# A nanobody against an M67 family metallopeptidase

The nanobody covered a mixed surface on an M67 family metallopeptidase from a Chloroflexota bacterium: a helix bearing aromatic and charged side chains, the edge of a strand, and several neighbouring loops. All structures and effects on binding described here are computed predictions, best read as informed guesses, and none was measured.

Target (possibly one domain of the protein): MSAPRGLLLAREHVRQMIDHVARAYPLEACGLVAGQDGRSTRVYPIPNVAARPDRYRMDPQAQWQAFRDLEAQGWDLVAIYHSHPGGKPYPSPRDLAEATYPVVYLIWAPVGNTWVVRGYMLHQGRPQPVPVRWQ

Starting nanobody: QVQLVESGGGLVQPGGSLRLSCAASGFTFSLAFMNWYRQVPGQGLEWVTSISLRGSKNYADSVKGRFTVSRDNPKSTVSLQMNSLKPEDTGVYYCMAPDILDSDIKHWGQGTQVTVSS

Predicted starting complex, target first:
């Protein structure tokens, strides 16, 4: 059994996600990350139409536009991110039950005055940690 | 309306091969991840393999090296080539696609039976 490969994020993309999740606080934020060759290429912040601190639902039109853009650029989807403003950087039972993409789920949570992130593969019904690195 | 229709299942001896097909309609196929799941007797639903919109493939450890997923975007089909089949591969195989507009929605086919026995 091979170990899961890590996800390499550009530092700019990390900053974009942090800015988004911090501005949405105390509501959940969500979005998509495109990539190529194991590296992130673009972050797509997506409006959370649930407008709640304990769940998210991506705006369908924005989600569709993101998929069109990454396809047109020759990129693939490599991560889906969301935040747990009042929780931990660990998947909820809802995250596990509803995950369908074989991509890294990046879960952001506040710790003190900062945000931390952890990555997981979720599509097999249990969290499998994935190393997340920046460059 | 989204439709996924599996075909190609059947009875095969251990060590044999089958090729499953999933015909898709009602959505922009080229933008979707496509997945195969199976329901094995006495067990729950098990993820088997996925193929991304750019053709990146992932496999469950139990099938890696024996199964190959592929997609044909012009024909809106995804296929699963299953080689070196074992009795443990017996089950109903389902094609699944997350909805392009709402990834919380999953579209399932009705399944095709694969039986591996002497």

Numbering runs sequentially along each chain, with no antibody scheme. Each round made one swap in the nanobody and compared it with the parent, the best design up to that point.

## 1. Arg54Phe

Arg54Phe was expected to hurt binding badly. In the parent, this CDR2 arginine lay against the target's Gly74, Trp75 and Asp76, but the variant had no reliable pose. Phenylalanine is rigid and nonpolar, and probably suited the exposed backbone and acidic side chain there less well than a flexible, positive arginine.

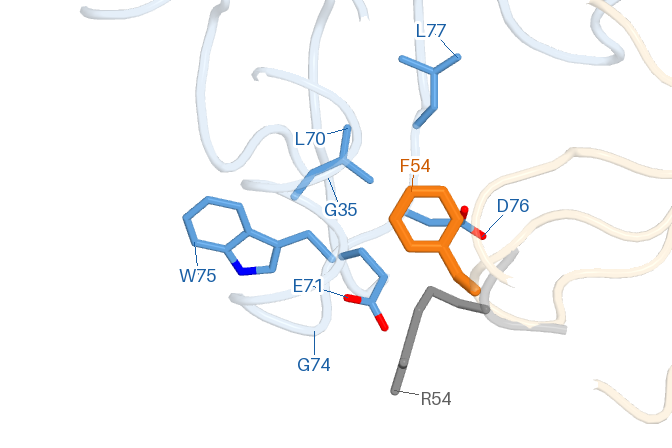
Arg54Phe laid onto the parent's pose near the target's Gly74, Trp75 and Asp76, with the old side chain gray, the new one orange and target residues blue. In every panel, a dashed line is a polar contact in that particular model; only those that persist from model to model count as bonds in the text.

## 2. Leu53Val

A large loss was also expected from Leu53Val. The CDR2 leucine had rested on the target's helix at Phe67 and Glu71, and with valine the complex could not be placed with confidence. Valine is shorter and branches closer to the backbone, so it may have lacked the reach to cover this patch.

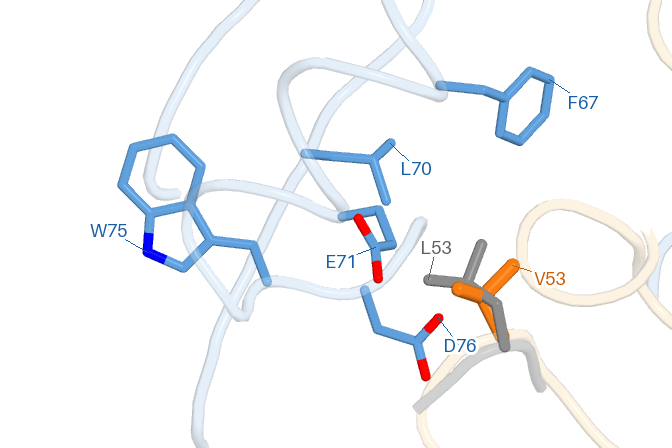
Leu53Val with the target's Phe67, Leu70 and Glu71.

## 3. Asp104Glu

Asp104Glu was expected to make little difference, and the parent stayed. The CDR3 aspartate sat near a like charge, the target's Glu98. The longer glutamate formed a salt bridge with the target's Arg55 but remained close to Glu98, so the new attraction may have been offset by continuing repulsion.

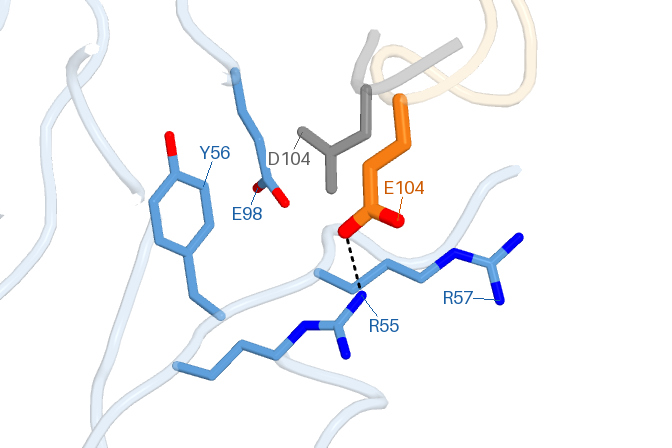
Asp104Glu among the target's Arg55, Arg57 and Glu98.

## 4. Leu31Gly

Leu31Gly was expected to weaken binding sharply. This CDR1 leucine had leaned on the target's Arg68 and Glu71, whose side chains offer nonpolar stems beneath their charged tips. The glycine variant found no dependable pose, plausibly because it removed that packing and loosened the loop.

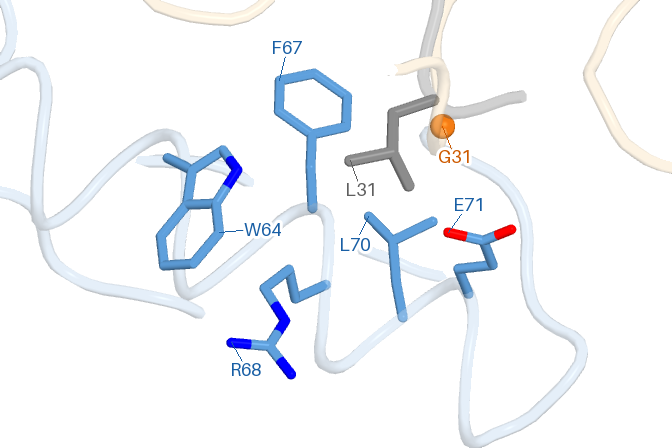
Leu31Gly beside the target's Trp64, Arg68 and Glu71.

## 5. Ile105Lys

Ile105Lys was expected to help greatly, and it became the new parent. Neither side chain at this CDR3 position made lasting contact with the target. The gains came elsewhere: the nanobody's Leu53 settled against the target's Asp76, its Ile100 met the target's Phe67, and its Lys106 hydrogen bonded to the backbone of the target's Ala99. Lysine may have favored a different CDR3 shape, although the contacts did not reveal how.

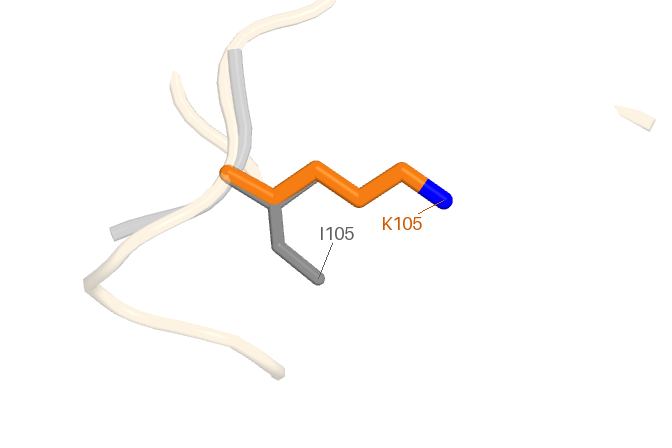
Ile105Lys, with no target residue near enough to draw.

## 6. Asn58Arg

Asn58Arg was expected to help, and it was carried forward alongside Lys105. The CDR2 asparagine had only grazed the target's Pro102. Arginine hydrogen bonded to that proline's backbone and lay against the target's Met121. Its length probably explained the gain, bringing a hydrogen bond donor to the carbonyl while adding packing surface.

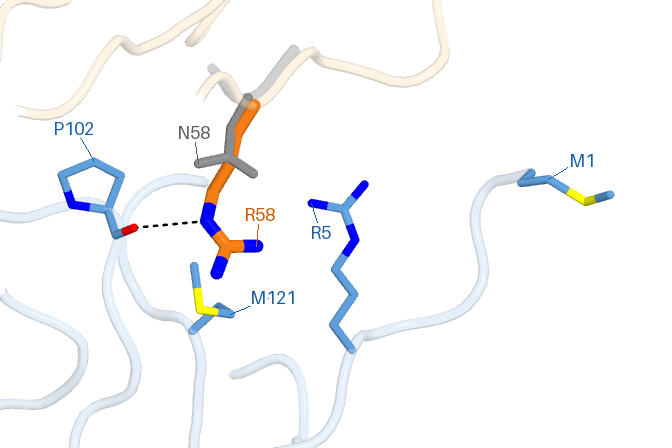
Asn58Arg with the target's Pro102 and Met121.

## 7. Leu31Arg

Leu31Arg was expected to hurt severely. Arginine kept the leucine's packing on the target's Arg68 and Glu71 and added a salt bridge to Glu71, which also gained a hydrogen bond from the nanobody's Ser30. However, CDR3 lost the contacts of Ile100 with the target's Phe67, Asp104 with its Arg55, and Lys106 with its Ala99 backbone. The local gain apparently came at the cost of the wider fit, and a positive charge beside the target's Arg68 may have contributed.

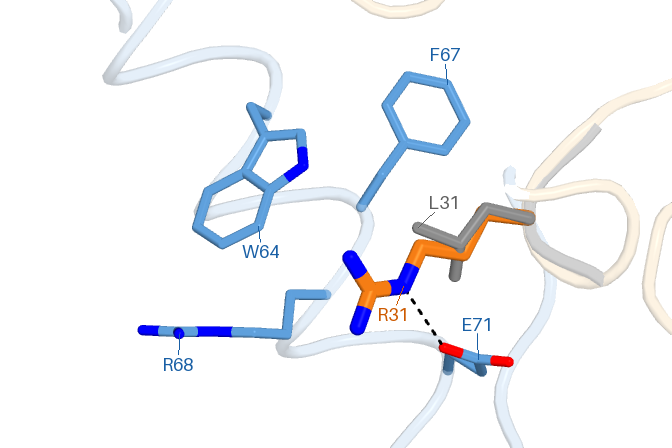
Leu31Arg near the target's Arg68 and Glu71.

## 8. Arg54His

With Arg54His, binding was expected to suffer. Histidine still touched the target's Gly74, Trp75 and Asp76, reached its Glu71, and made hydrogen bonds involving the Trp75 backbone and Asp76. The nanobody's Ser56 also bonded to Asp76, but its Leu53 came away from the target's Leu70 and Asp76. The extra polar contacts seemingly did not repay that lost packing and the loss of arginine's full charge.

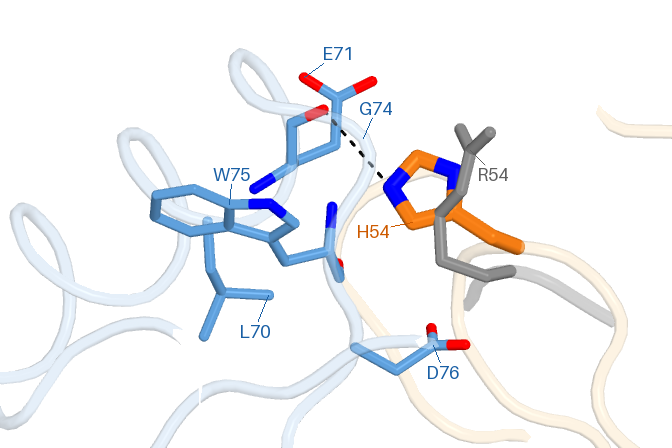
Arg54His beside the target's Glu71, Gly74, Trp75 and Asp76.

## 9. Ser50Lys

Ser50Lys was expected to do major harm. The small CDR2 serine had sat directly against the target's Pro102, and the lysine variant gave no trustworthy pose. A long, charged side chain probably had too little room there.

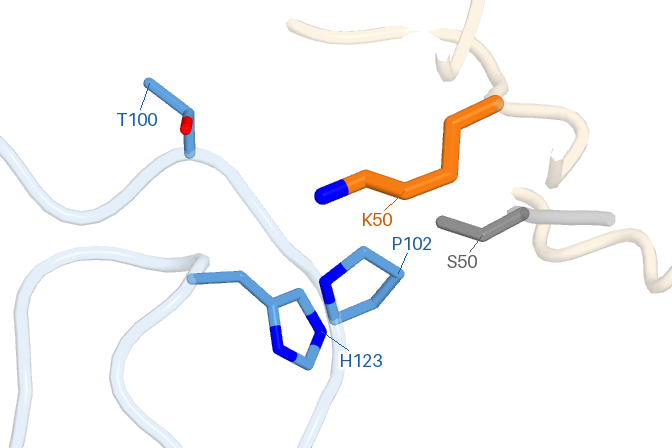
Ser50Lys with the target's Thr100, Pro102 and His123.

## 10. Arg54Ile

Arg54Ile was expected to hurt heavily. The variant had no credible pose to replace arginine's fit along the target's Gly74, Trp75 and Asp76. Both nonpolar replacements had now fared much worse than the parent, and polar histidine less badly, suggesting that this site favored polarity and ideally a positive charge.

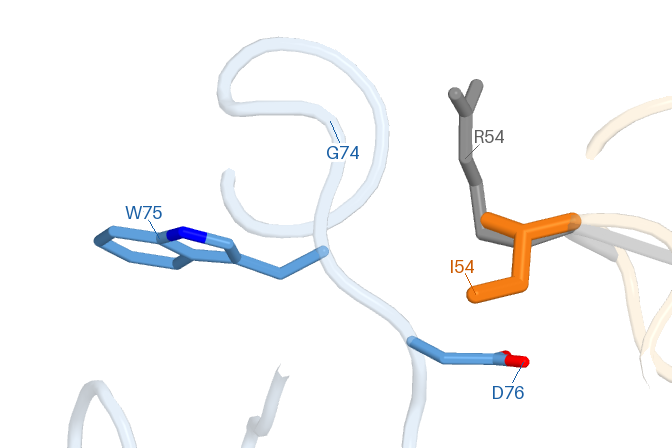
Arg54Ile laid onto the parent's pose by the target's Gly74, Trp75 and Asp76.

## 11. Ser50Tyr

The expected effect of Ser50Tyr was a steep drop in binding. Tyrosine touched the target's Pro102, as serine had, and hydrogen bonded to its backbone. Meanwhile, the nanobody's Arg58 lost both its own bond to that backbone and its contact with the target's Met121. The ring apparently displaced a useful neighbour, which, like the lysine result, pointed to limited space.

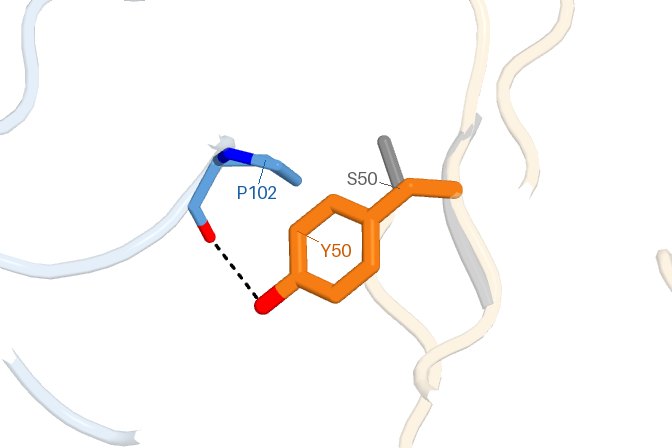
Ser50Tyr next to the target's Pro102.

## 12. Lys57Gly

Lys57Gly was expected to hurt. Neither residue at this CDR2 position held a steady contact with the target. Nearby, the backbones of the nanobody's Leu53 and Arg54 gained hydrogen bonds to the target's Asp76, while Leu53 stopped packing against the target's Leu70 and Asp76. Glycine may have let the loop relax into a less favorable shape.

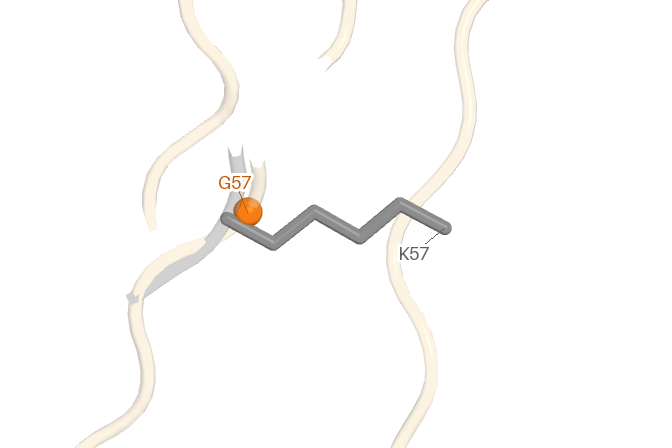
Lys57Gly, with no target residue within drawing range.

## 13. Leu31Glu

Binding was expected to fall substantially with Leu31Glu. Where leucine had packed on the target's Arg68 and Glu71, glutamate yielded no convincing pose. Repulsion from Glu71 was possible, but arginine and glycine had also done badly, so the shared problem was more likely the loss of a hydrophobic side chain.

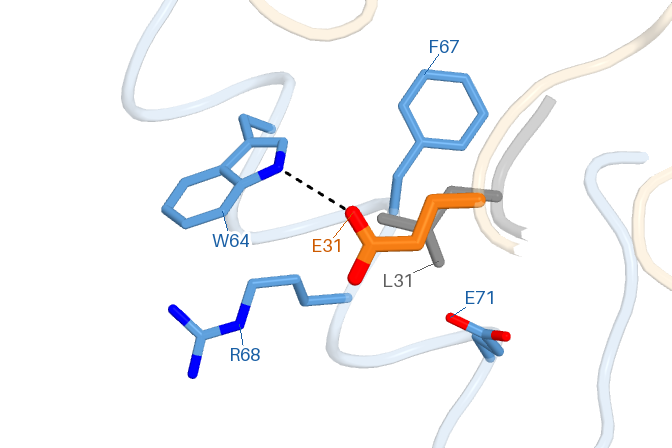
Leu31Glu facing the target's Arg68 and Glu71.

## 14. Leu31Ile

Leu31Ile was expected to leave binding about unchanged, so leucine was retained. Isoleucine preserved the contacts with the target's Arg68 and Glu71 and extended to its Trp64 and Phe67, while the nanobody's Ser30 hydrogen bonded to Glu71. These additions brought no clear benefit, but the result supported a preference for a medium-sized aliphatic residue here.

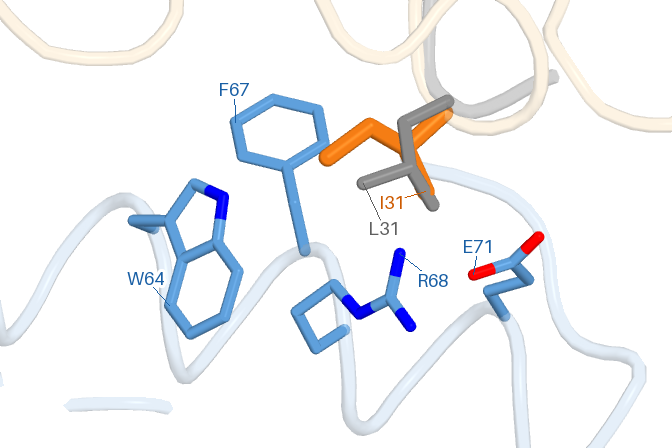
Leu31Ile with the target's Trp64, Phe67, Arg68 and Glu71.

## 15. Phe33Met

Phe33Met was expected to hurt a great deal. The CDR1 phenylalanine had spanned the target's Leu77, Tyr101, Pro102 and Val103, and methionine no longer reached Leu77. CDR2 changed too: Leu53 and Arg54 gained backbone hydrogen bonds to the target's Asp76, but Leu53 lost its packing on the target's Leu70 and Asp76, and Arg58 lost its bond to the Pro102 backbone. The broad, rigid ring probably both filled this hydrophobic patch and kept CDR2 in position.

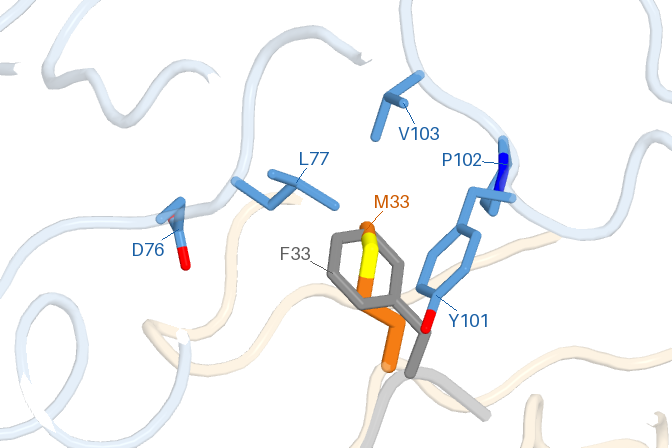
Phe33Met among the target's Leu77, Tyr101, Pro102 and Val103.

## 16. Met96Asn

Met96Asn was expected to help, and it was kept. At the base of CDR3, methionine and asparagine alike only brushed the target's Thr100. New hydrogen bonds appeared around it, from the nanobody's Asn35 to the target's Thr100 backbone, from its Asp99 backbone to the target's Gln63, and from its Ser103 to the target's Met58 backbone. In exchange, Leu101 left the target's Pro60 and Lys106 lost its bond to the target's Ala99. The smaller, polar residue may have allowed CDR3 to reseat.

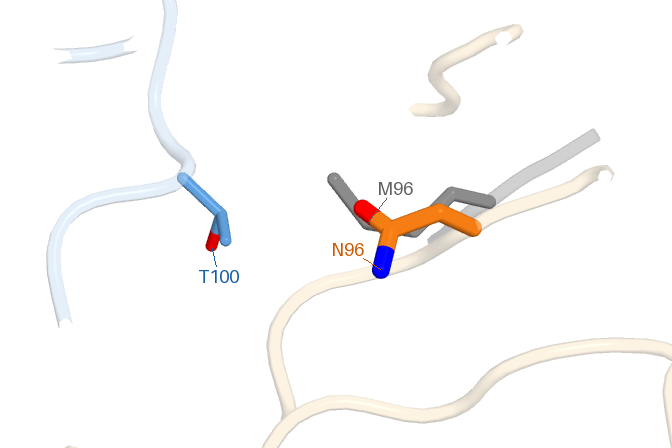
Met96Asn near the target's Thr100.

## The resulting design

The best design overall carried Asn58Arg + Met96Asn + Ile105Lys. It was predicted to bind far better than the starting nanobody, and its modelled interface was confident.

Final nanobody: QVQLVESGGGLVQPGGSLRLSCAASGFTFSLAFMNWYRQVPGQGLEWVTSISLRGSKRYADSVKGRFTVSRDNPKSTVSLQMNSLKPEDTGVYYCNAPDILDSDKKHWGQGTQVTVSS

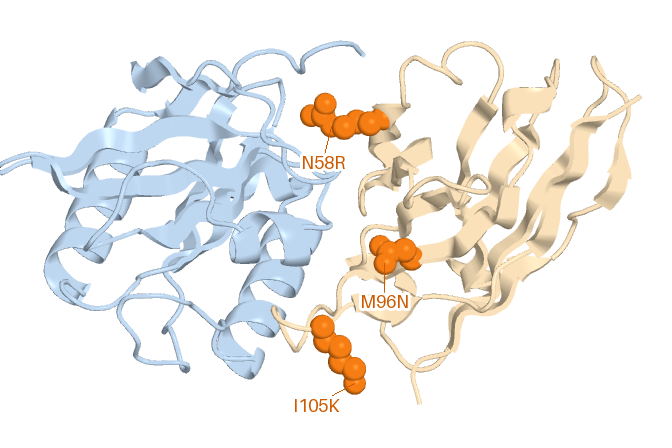
The whole final complex, with the target pale blue, the nanobody pale orange and the side chains that differ from the start as orange spheres.

## What the predictions favor on this target

The predictions favored hydrophobic packing in two places. The target's helix from Trp64 to Glu71 suited leucine or isoleucine at nanobody position 31 and leucine at 53, while its patch around Leu77 and Tyr101 to Val103 suited phenylalanine at 33. Beside these, the preferred nanobody residues were arginine at 54 along the target's Gly74 to Asp76, a small serine at 50 against its Pro102, and arginine at 58 reaching that proline's backbone.

CDR3 completed the modelled interface, with Ile100 and Leu101 on the target's Trp64, Asp102 paired with its Arg57, and Asp104 with its Arg55 and Arg57. Of these, only position 104 was varied, and it accepted either acid, still close to the target's Glu98. Lys105, Asn96 and Lys57 were favored despite little or no direct contact, probably through loop shape.

The swaps to avoid were charge or glycine at nanobody position 31, bulk at 50, valine at 53, methionine at 33, glycine at 57, and replacements of Arg54, especially nonpolar ones. A new hydrogen bond or salt bridge tended not to pay when neighbouring residues lost their packing.